Mutating a minibinder against a Flavobacteriaceae polyketide cyclase family protein

The target is a polyketide cyclase / dehydrase and lipid transport protein from Flavobacteriaceae.

Target sequence: MTKLKAPLQLDQKIIINASVEEVWEVFNDQSLLTKWTQDVQNSKFDEKMASPGQLRRNECIVNGKKGTIETRCVDMKGKDRAEFIVERDSFGMTKMLVDMSFASELRKVSDEKTEFSMLSHYTPKNLLLKLMNPFIQKKMGKEVEIMLNGLKNYIEKGETNKLNPMNN

Starting binder: SLALLREIDRLDDLILDQAMKVFEYVDYMEPADKAEVKRLVDKGFDNADDAKREIAAQKEFLQYLMDLHAKVKAKWEAANN

Predicted structure:
Amino acid sequence: MTKLKAPLQLDQKIIINASVEEVWEVFNDQSLLTKWTQDVQNSKFDEKMASPGQLRRNECIVNGKKGTIETRCVDMKGKDRAEFIVERDSFGMTKMLVDMSFASELRKVSDEKTEFSMLSHYTPKNLLLKLMNPFIQKKMGKEVEIMLNGLKNYIEKGETNKLNPMNN
Amino acid sequence: SLALLREIDRLDDLILDQAMKVFEYVDYMEPADKAEVKRLVDKGFDNADDAKREIAAQKEFLQYLMDLHAKVKAKWEAANN
């Protein structure tokens, strides 16, 4: 039973050449968000590993603008699935998208190969935004794809995912 | 072909930015709150008629961007089929 209230909007998958255990450890280690994500510049949290009830506060730069996103883990099922709700943001996303939330799912393909899925959930707040949903999905989809590739490259190669730093 | 794809991406961003502007005005005009009229005045409108005209203009611009996006996308598809 999912804790996420909004309908599924995007289901994006990537293959990571690492074990389920390794992928899980990196994704849920809140101290590593600044390494593998493009947008998160700093993350504040009570515990290194995400768990139900924990709030994390991310300082982000999106399209050159600084802001904040606050996310709560609301469920975690072994190393298979974790669920998060976006409770507040300074970019206007939670004003426009009701019950904005996401889940991660890991499926073992082999001992050293994992399918990682990012599941994005939200309800556009009104008819205008519902009509705009294809544009919202396209933009969100591009941002999630960058994030997924960042996770993959960090795990497989140790590379950080920052715009316009030296890729060194 | 790459020029058209870049133009589509730019229009995607402009459309979302414009939709956010329109959404902000709609949020202010929810019923039964005269404080919202004061907010519009503080943003540089002398009266509700001026604010209504600006909201209508912003909606027309959003529609223009969506129409332009459709034309550019069709041109890109014709060039890449």

All structures and binding outcomes described here come from computational prediction, and none has been measured.

1. The first variant combines L16->E in the binder's helix 1 with M66->V in helix 3, and is predicted to bind more weakly than the starting design. Neither binder can be placed reliably on the target, so there are no contacts to compare. Trading leucine for a charged glutamate may remove useful hydrophobic surface, but valine is also a poorer helix former than methionine. Both mutations are dropped.

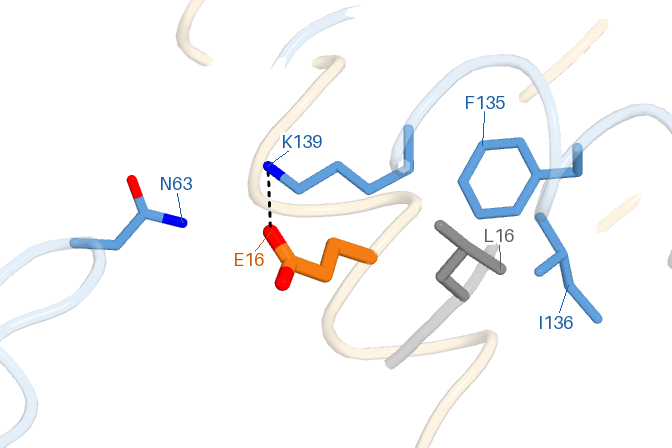
Binder mutation L16->E, with the old side chain in gray, the new one in orange, and target residues N63, F135, I136 and K139 in blue. These views use one predicted model apiece and draw its polar contacts as dashes; a bond that most other predictions lack is treated as absent in the text.

2. With D13->N and D27->H, both in helix 1 of the starting design, the predicted effect is negative. Each mutation removes a negative charge, which could matter against a lysine-rich target surface. The binding mode is still uncertain, however, so no contact supports that guess. The starting design stays.

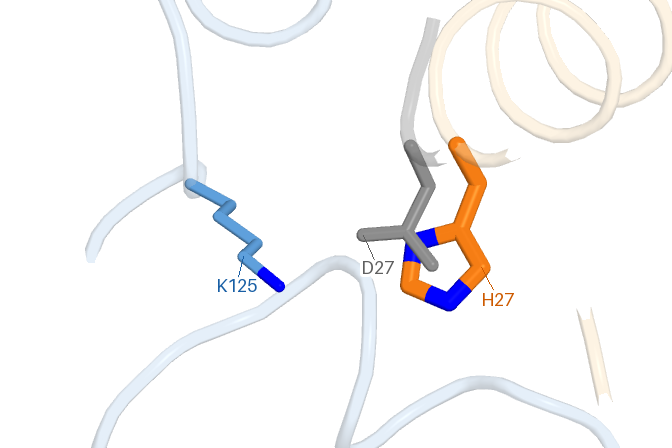
Binder mutation D27->H, shown with target K125.

3. Next come G44->V in helix 2 and M66->K in helix 3, which are predicted to improve binding greatly. The binder now has a well-defined position, with its V44 resting against target F135, while its K66 makes no lasting contact. Valine offers a hydrophobic side chain where glycine has none, a plausible advantage beside an aromatic ring. The lysine could still help indirectly, so the credit cannot be divided. This becomes the best design so far.

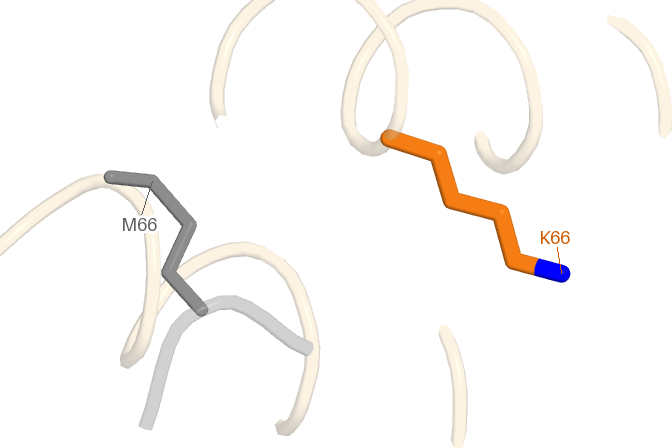
Binder mutation M66->K, with the old binder laid onto the new pose and no target residue near enough to draw.

4. Adding F23->N in helix 1 and K34->F in helix 2, the modelled interface improves. Binder F23 lies against target K125, N126 and L129; its replacement N23 keeps L129 and hydrogen bonds to N126. Binder K34 touches only target L127, whereas F34 reaches L127, L128 and L131, and binder V26 also gains target L128. A polar amide now faces a polar loop residue and an aromatic ring faces leucines, so either match could explain the gain. Both mutations are carried forward.

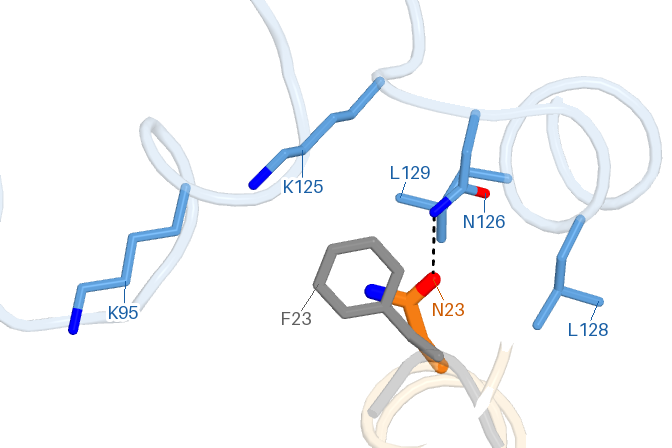
Binder mutation F23->N among target K95, K125, N126, L128 and L129.

5. The helix 3 mutations E54->Y and F61->W are predicted to impair binding severely. Binder E54 forms a salt bridge with target K138, while the uncharged Y54 finds no stable partner. Binder F61 contacts target M132 and F135, but the bulkier W61 keeps only M132. The salt bridges from helix 1 also rearrange, and binder M29 loses target L128, suggesting a shift in the whole fit. The variant is discarded.

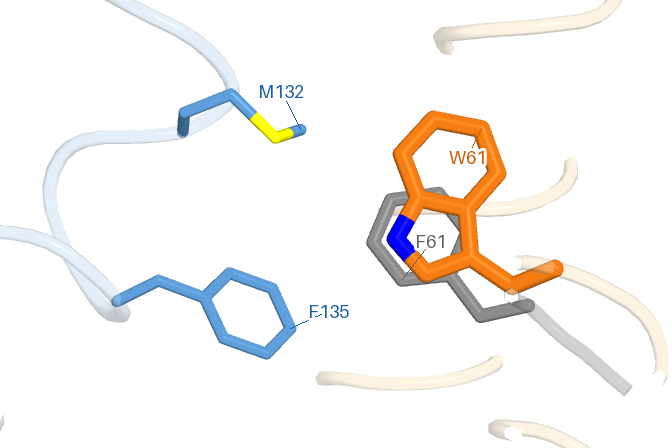
Binder mutation F61->W beside target M132 and F135.

6. A variant with A19->N in helix 1 and F45->L in helix 2 is predicted to bind far more weakly. In the best design so far, binder A19 sits against target M132, and binder F45 covers target P134, F135 and K138. The variant has no dependable placement. Added polarity and a smaller hydrophobic side chain may together weaken this packing, but there are no new contacts to confirm it. Neither mutation is kept.

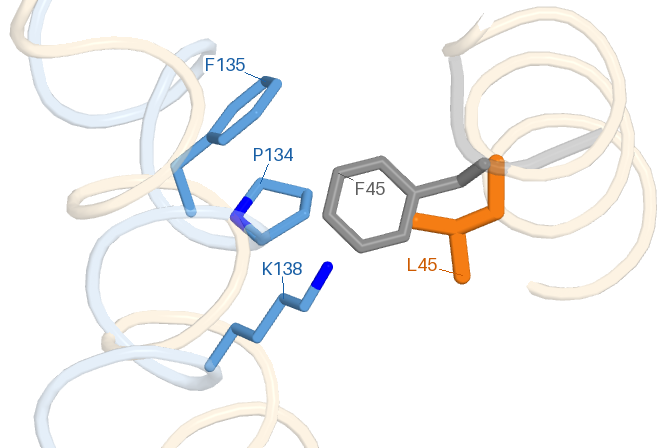
Binder mutation F45->L with target P134, F135 and K138, the variant superimposed on the earlier design's pose.

7. Pairing L16->I in helix 1 with M29->A in the following loop leaves predicted binding about the same. Binder I16 meets target F135 and K139 just as leucine does, which fits their similar size and chemistry. Binder A29 gives up the methionine's contact with target L128, so that contact appears dispensable here. Variant 4 remains the best design so far.

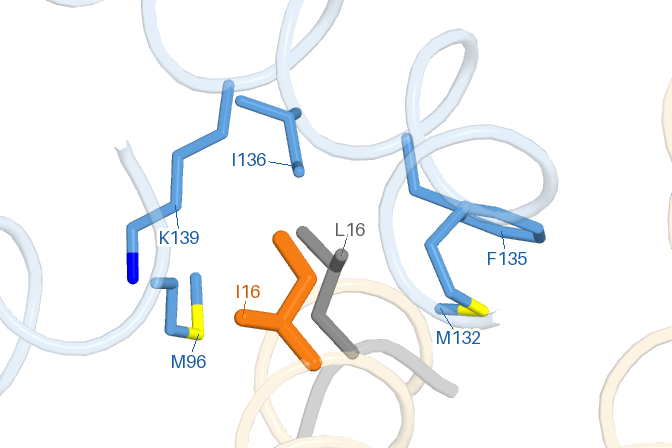
Binder mutation L16->I with target M96, M132, F135, I136 and K139.

8. For D12->E in helix 1 and A74->E in helix 3, the predicted effect is roughly neutral. Binder E12 preserves the aspartate's salt bridges to target K138 and K142, and its longer chain also touches target F135. Binder position 74 has no persistent target contact in either form. Charge seems to matter more than reach at position 12. The mutations are not adopted.

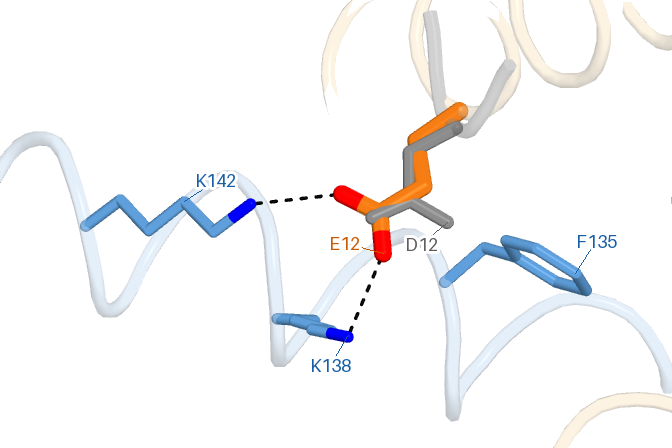
Binder mutation D12->E near target F135, K138 and K142.

9. With the helix 2 neighbours mutated together, V44->I and F45->R, predicted binding hardly changes. Binder I44 only grazes target F135, where valine packs against it, and binder R45 loses the phenylalanine's contacts with target P134, F135 and K138. Binder D12 picks up target F135 but loses its salt bridge to K142. The contacts do not explain why these losses cost so little. The best design so far is unchanged.

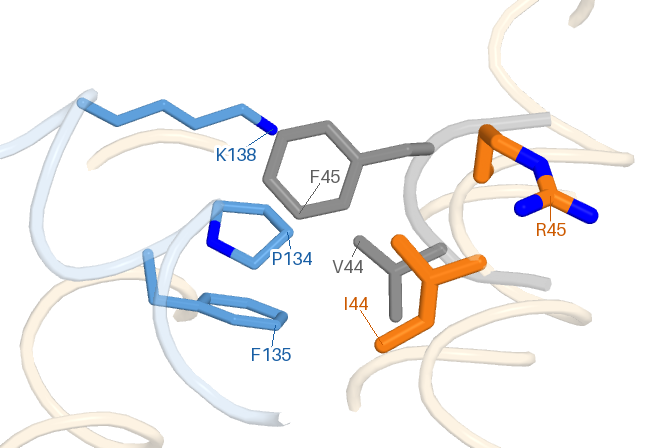
Binder mutations V44->I and F45->R with target P134, F135 and K138.

10. When helix 2 instead carries K38->R and V41->E, the modelled interface deteriorates sharply. Beforehand, binder K38 leans on target L131 and binder V41 on target P134 and F135; afterwards, no clear binding mode remains. Lysine to arginine is conservative, whereas burying a carboxylate against proline and phenylalanine is usually costly. That makes the glutamate the likelier cause, though it is not tested alone. Both are dropped.

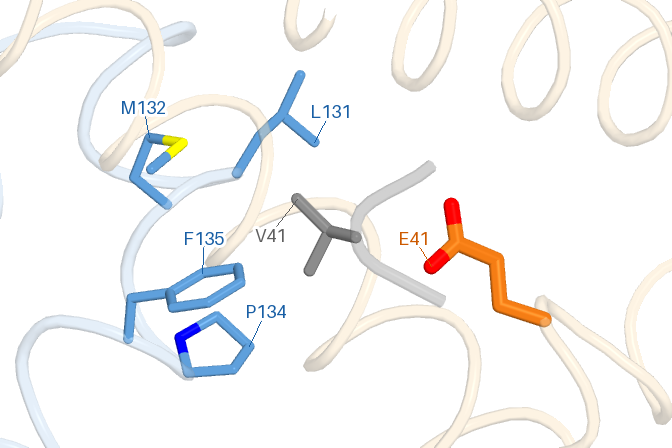
Binder mutation V41->E with target L131, M132, P134 and F135, the variant overlaid on the earlier design's pose.

11. The variant with M29->I in the loop and V41->I in helix 2 is predicted to bind about as tightly as the best design so far. Binder I29 retains target L128. Binder I41 keeps target F135 and exchanges P134 for L131 and M132, while binder V26 and V37 lose target L128. These hydrophobic replacements seem to redistribute the packing without a net gain, and they are not carried forward.

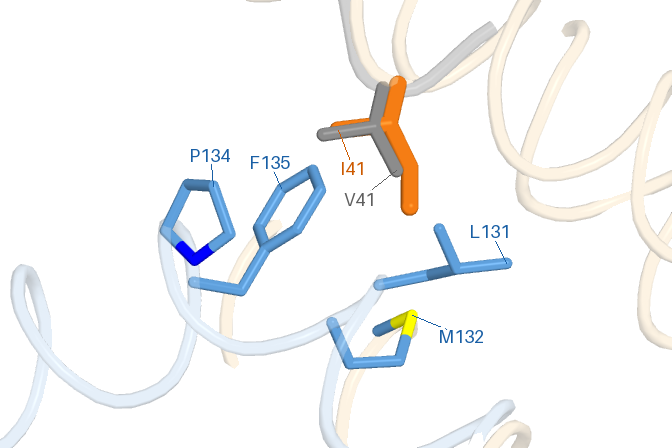
Binder mutation V41->I beside target L131, M132, P134 and F135.

12. Combining L16->Y in helix 1 with F61->H in helix 3 has a strongly negative predicted effect. Both original side chains contact target F135, with binder L16 also meeting target K139 and binder F61 meeting target M132. The variant cannot be positioned with confidence. Tyrosine adds bulk and a hydroxyl, and histidine is more polar than phenylalanine, so either might disturb the nonpolar surroundings of target F135. Neither is retained.

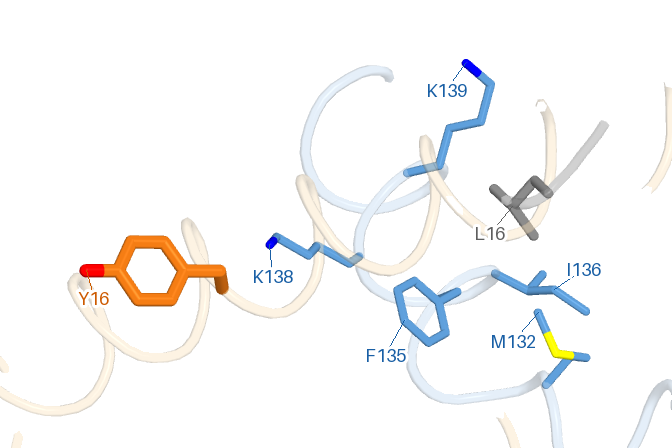
Binder mutation L16->Y with target M132, F135, I136, K138 and K139, the variant laid onto the earlier design's pose.

13. In helix 1, D13->V and A19->N make no appreciable difference to predicted binding. Binder V13 touches target N63 in place of the aspartate's salt bridge to target K139, and a new salt bridge from binder D17 to target K65 may compensate. Binder N19 contacts target M132 as alanine does. Asparagine can therefore fit here, suggesting that the loss in variant 6 comes from F45->L or from that particular combination. Variant 4 stays.

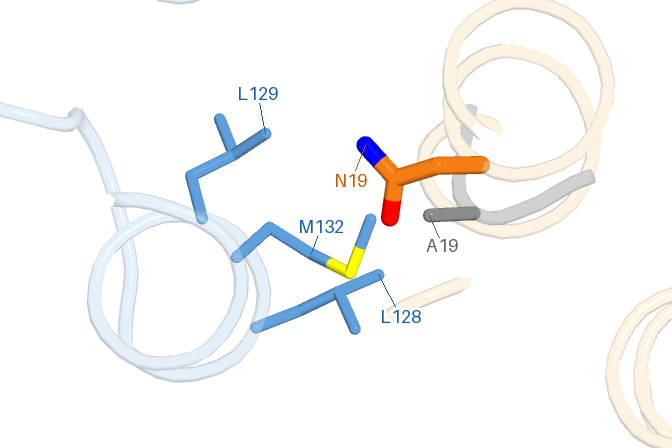
Binder mutation A19->N near target L128, L129 and M132.

14. The adjacent helix 1 mutations D12->W and D13->E are predicted to impair binding. Binder W12 lies against target F135 and K138 and hydrogen bonds to the F135 backbone, but cannot replace the aspartate's salt bridges to K138 and K142. Binder E13 keeps the bridge to target K139 and adds a hydrogen bond to N63. Meanwhile, binder F45 and E54 both lose target K138. The lost charge pairing probably outweighs the new contacts, and the variant is set aside.

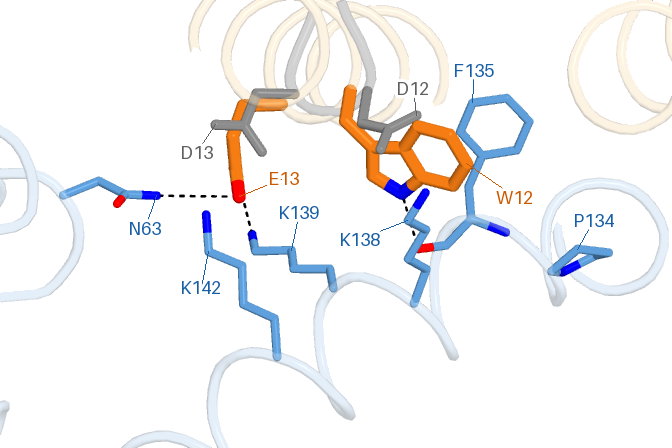
Binder mutations D12->W and D13->E with target N63, P134, F135, K138, K139 and K142.

15. With V26->A in helix 1 and K38->R in helix 2, predicted binding is essentially unchanged. Binder V26 contacts target N126 and L128, whereas the smaller alanine just brushes N126. Binder R38 rests on target L131 as lysine does, which strengthens the inference that V41->E causes the loss in variant 10. Neither mutation is adopted.

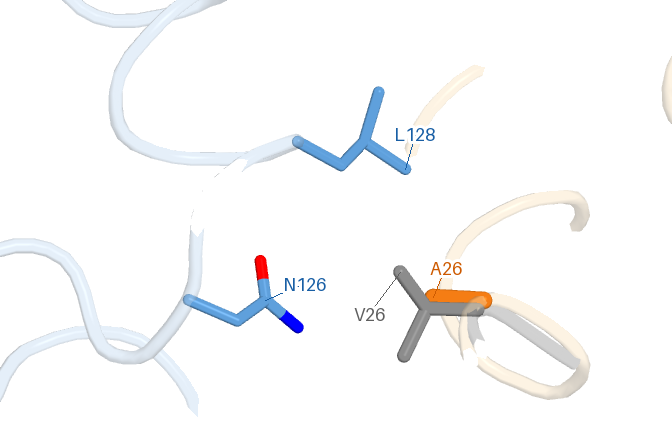
Binder mutation V26->A beside target N126 and L128.

The best design overall is variant 4, which carries F23->N, K34->F, G44->V and M66->K. It has a confidently modelled interface and is predicted to bind far more tightly than the starting design.

Final binder: SLALLREIDRLDDLILDQAMKVNEYVDYMEPADFAEVKRLVDKVFDNADDAKREIAAQKEFLQYLKDLHAKVKAKWEAANN

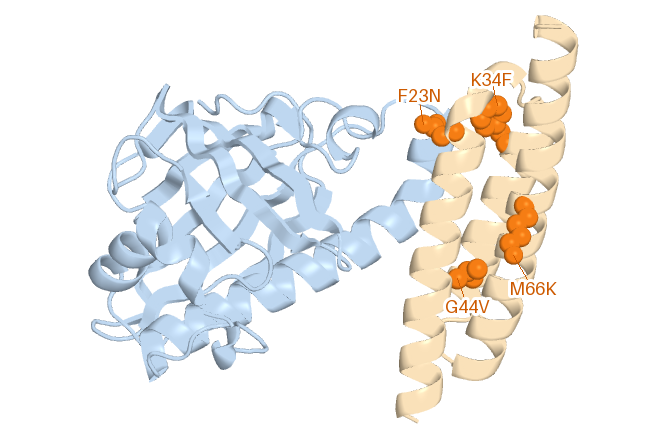
The whole final complex, with the target in pale blue, the binder in pale orange, and side chains that differ from the start as orange spheres.

Against this target, the predictions favor a hydrophobic face bordered by acidic residues. Binder I15, L16, V41, V44, F45 and F61 surround target F135, with binder A19 and F61 covering target M132. Medium aliphatic side chains suit binder positions 16, 41 and 44, where isoleucine is also tolerated. At one end of this face, the favored pair is an aromatic binder F34 against target L127, L128 and L131, and a hydrogen-bonding binder N23 opposite target N126. At the other, binder D9, D12, D13 and E54 pair with the lysine cluster of target K138, K139 and K142.

The predictions argue against charge at binder position 41, polar or much larger side chains at 16 and 61, and aromatic replacements for the acids at 12 and 54. Binder positions 26, 29, 38 and 74 appear more forgiving. Position 45 is unresolved, since arginine is tolerated in one variant while leucine accompanies a large predicted loss in another, so phenylalanine is the cautious choice. Because every variant changes two residues, each of these single-position preferences remains an inference.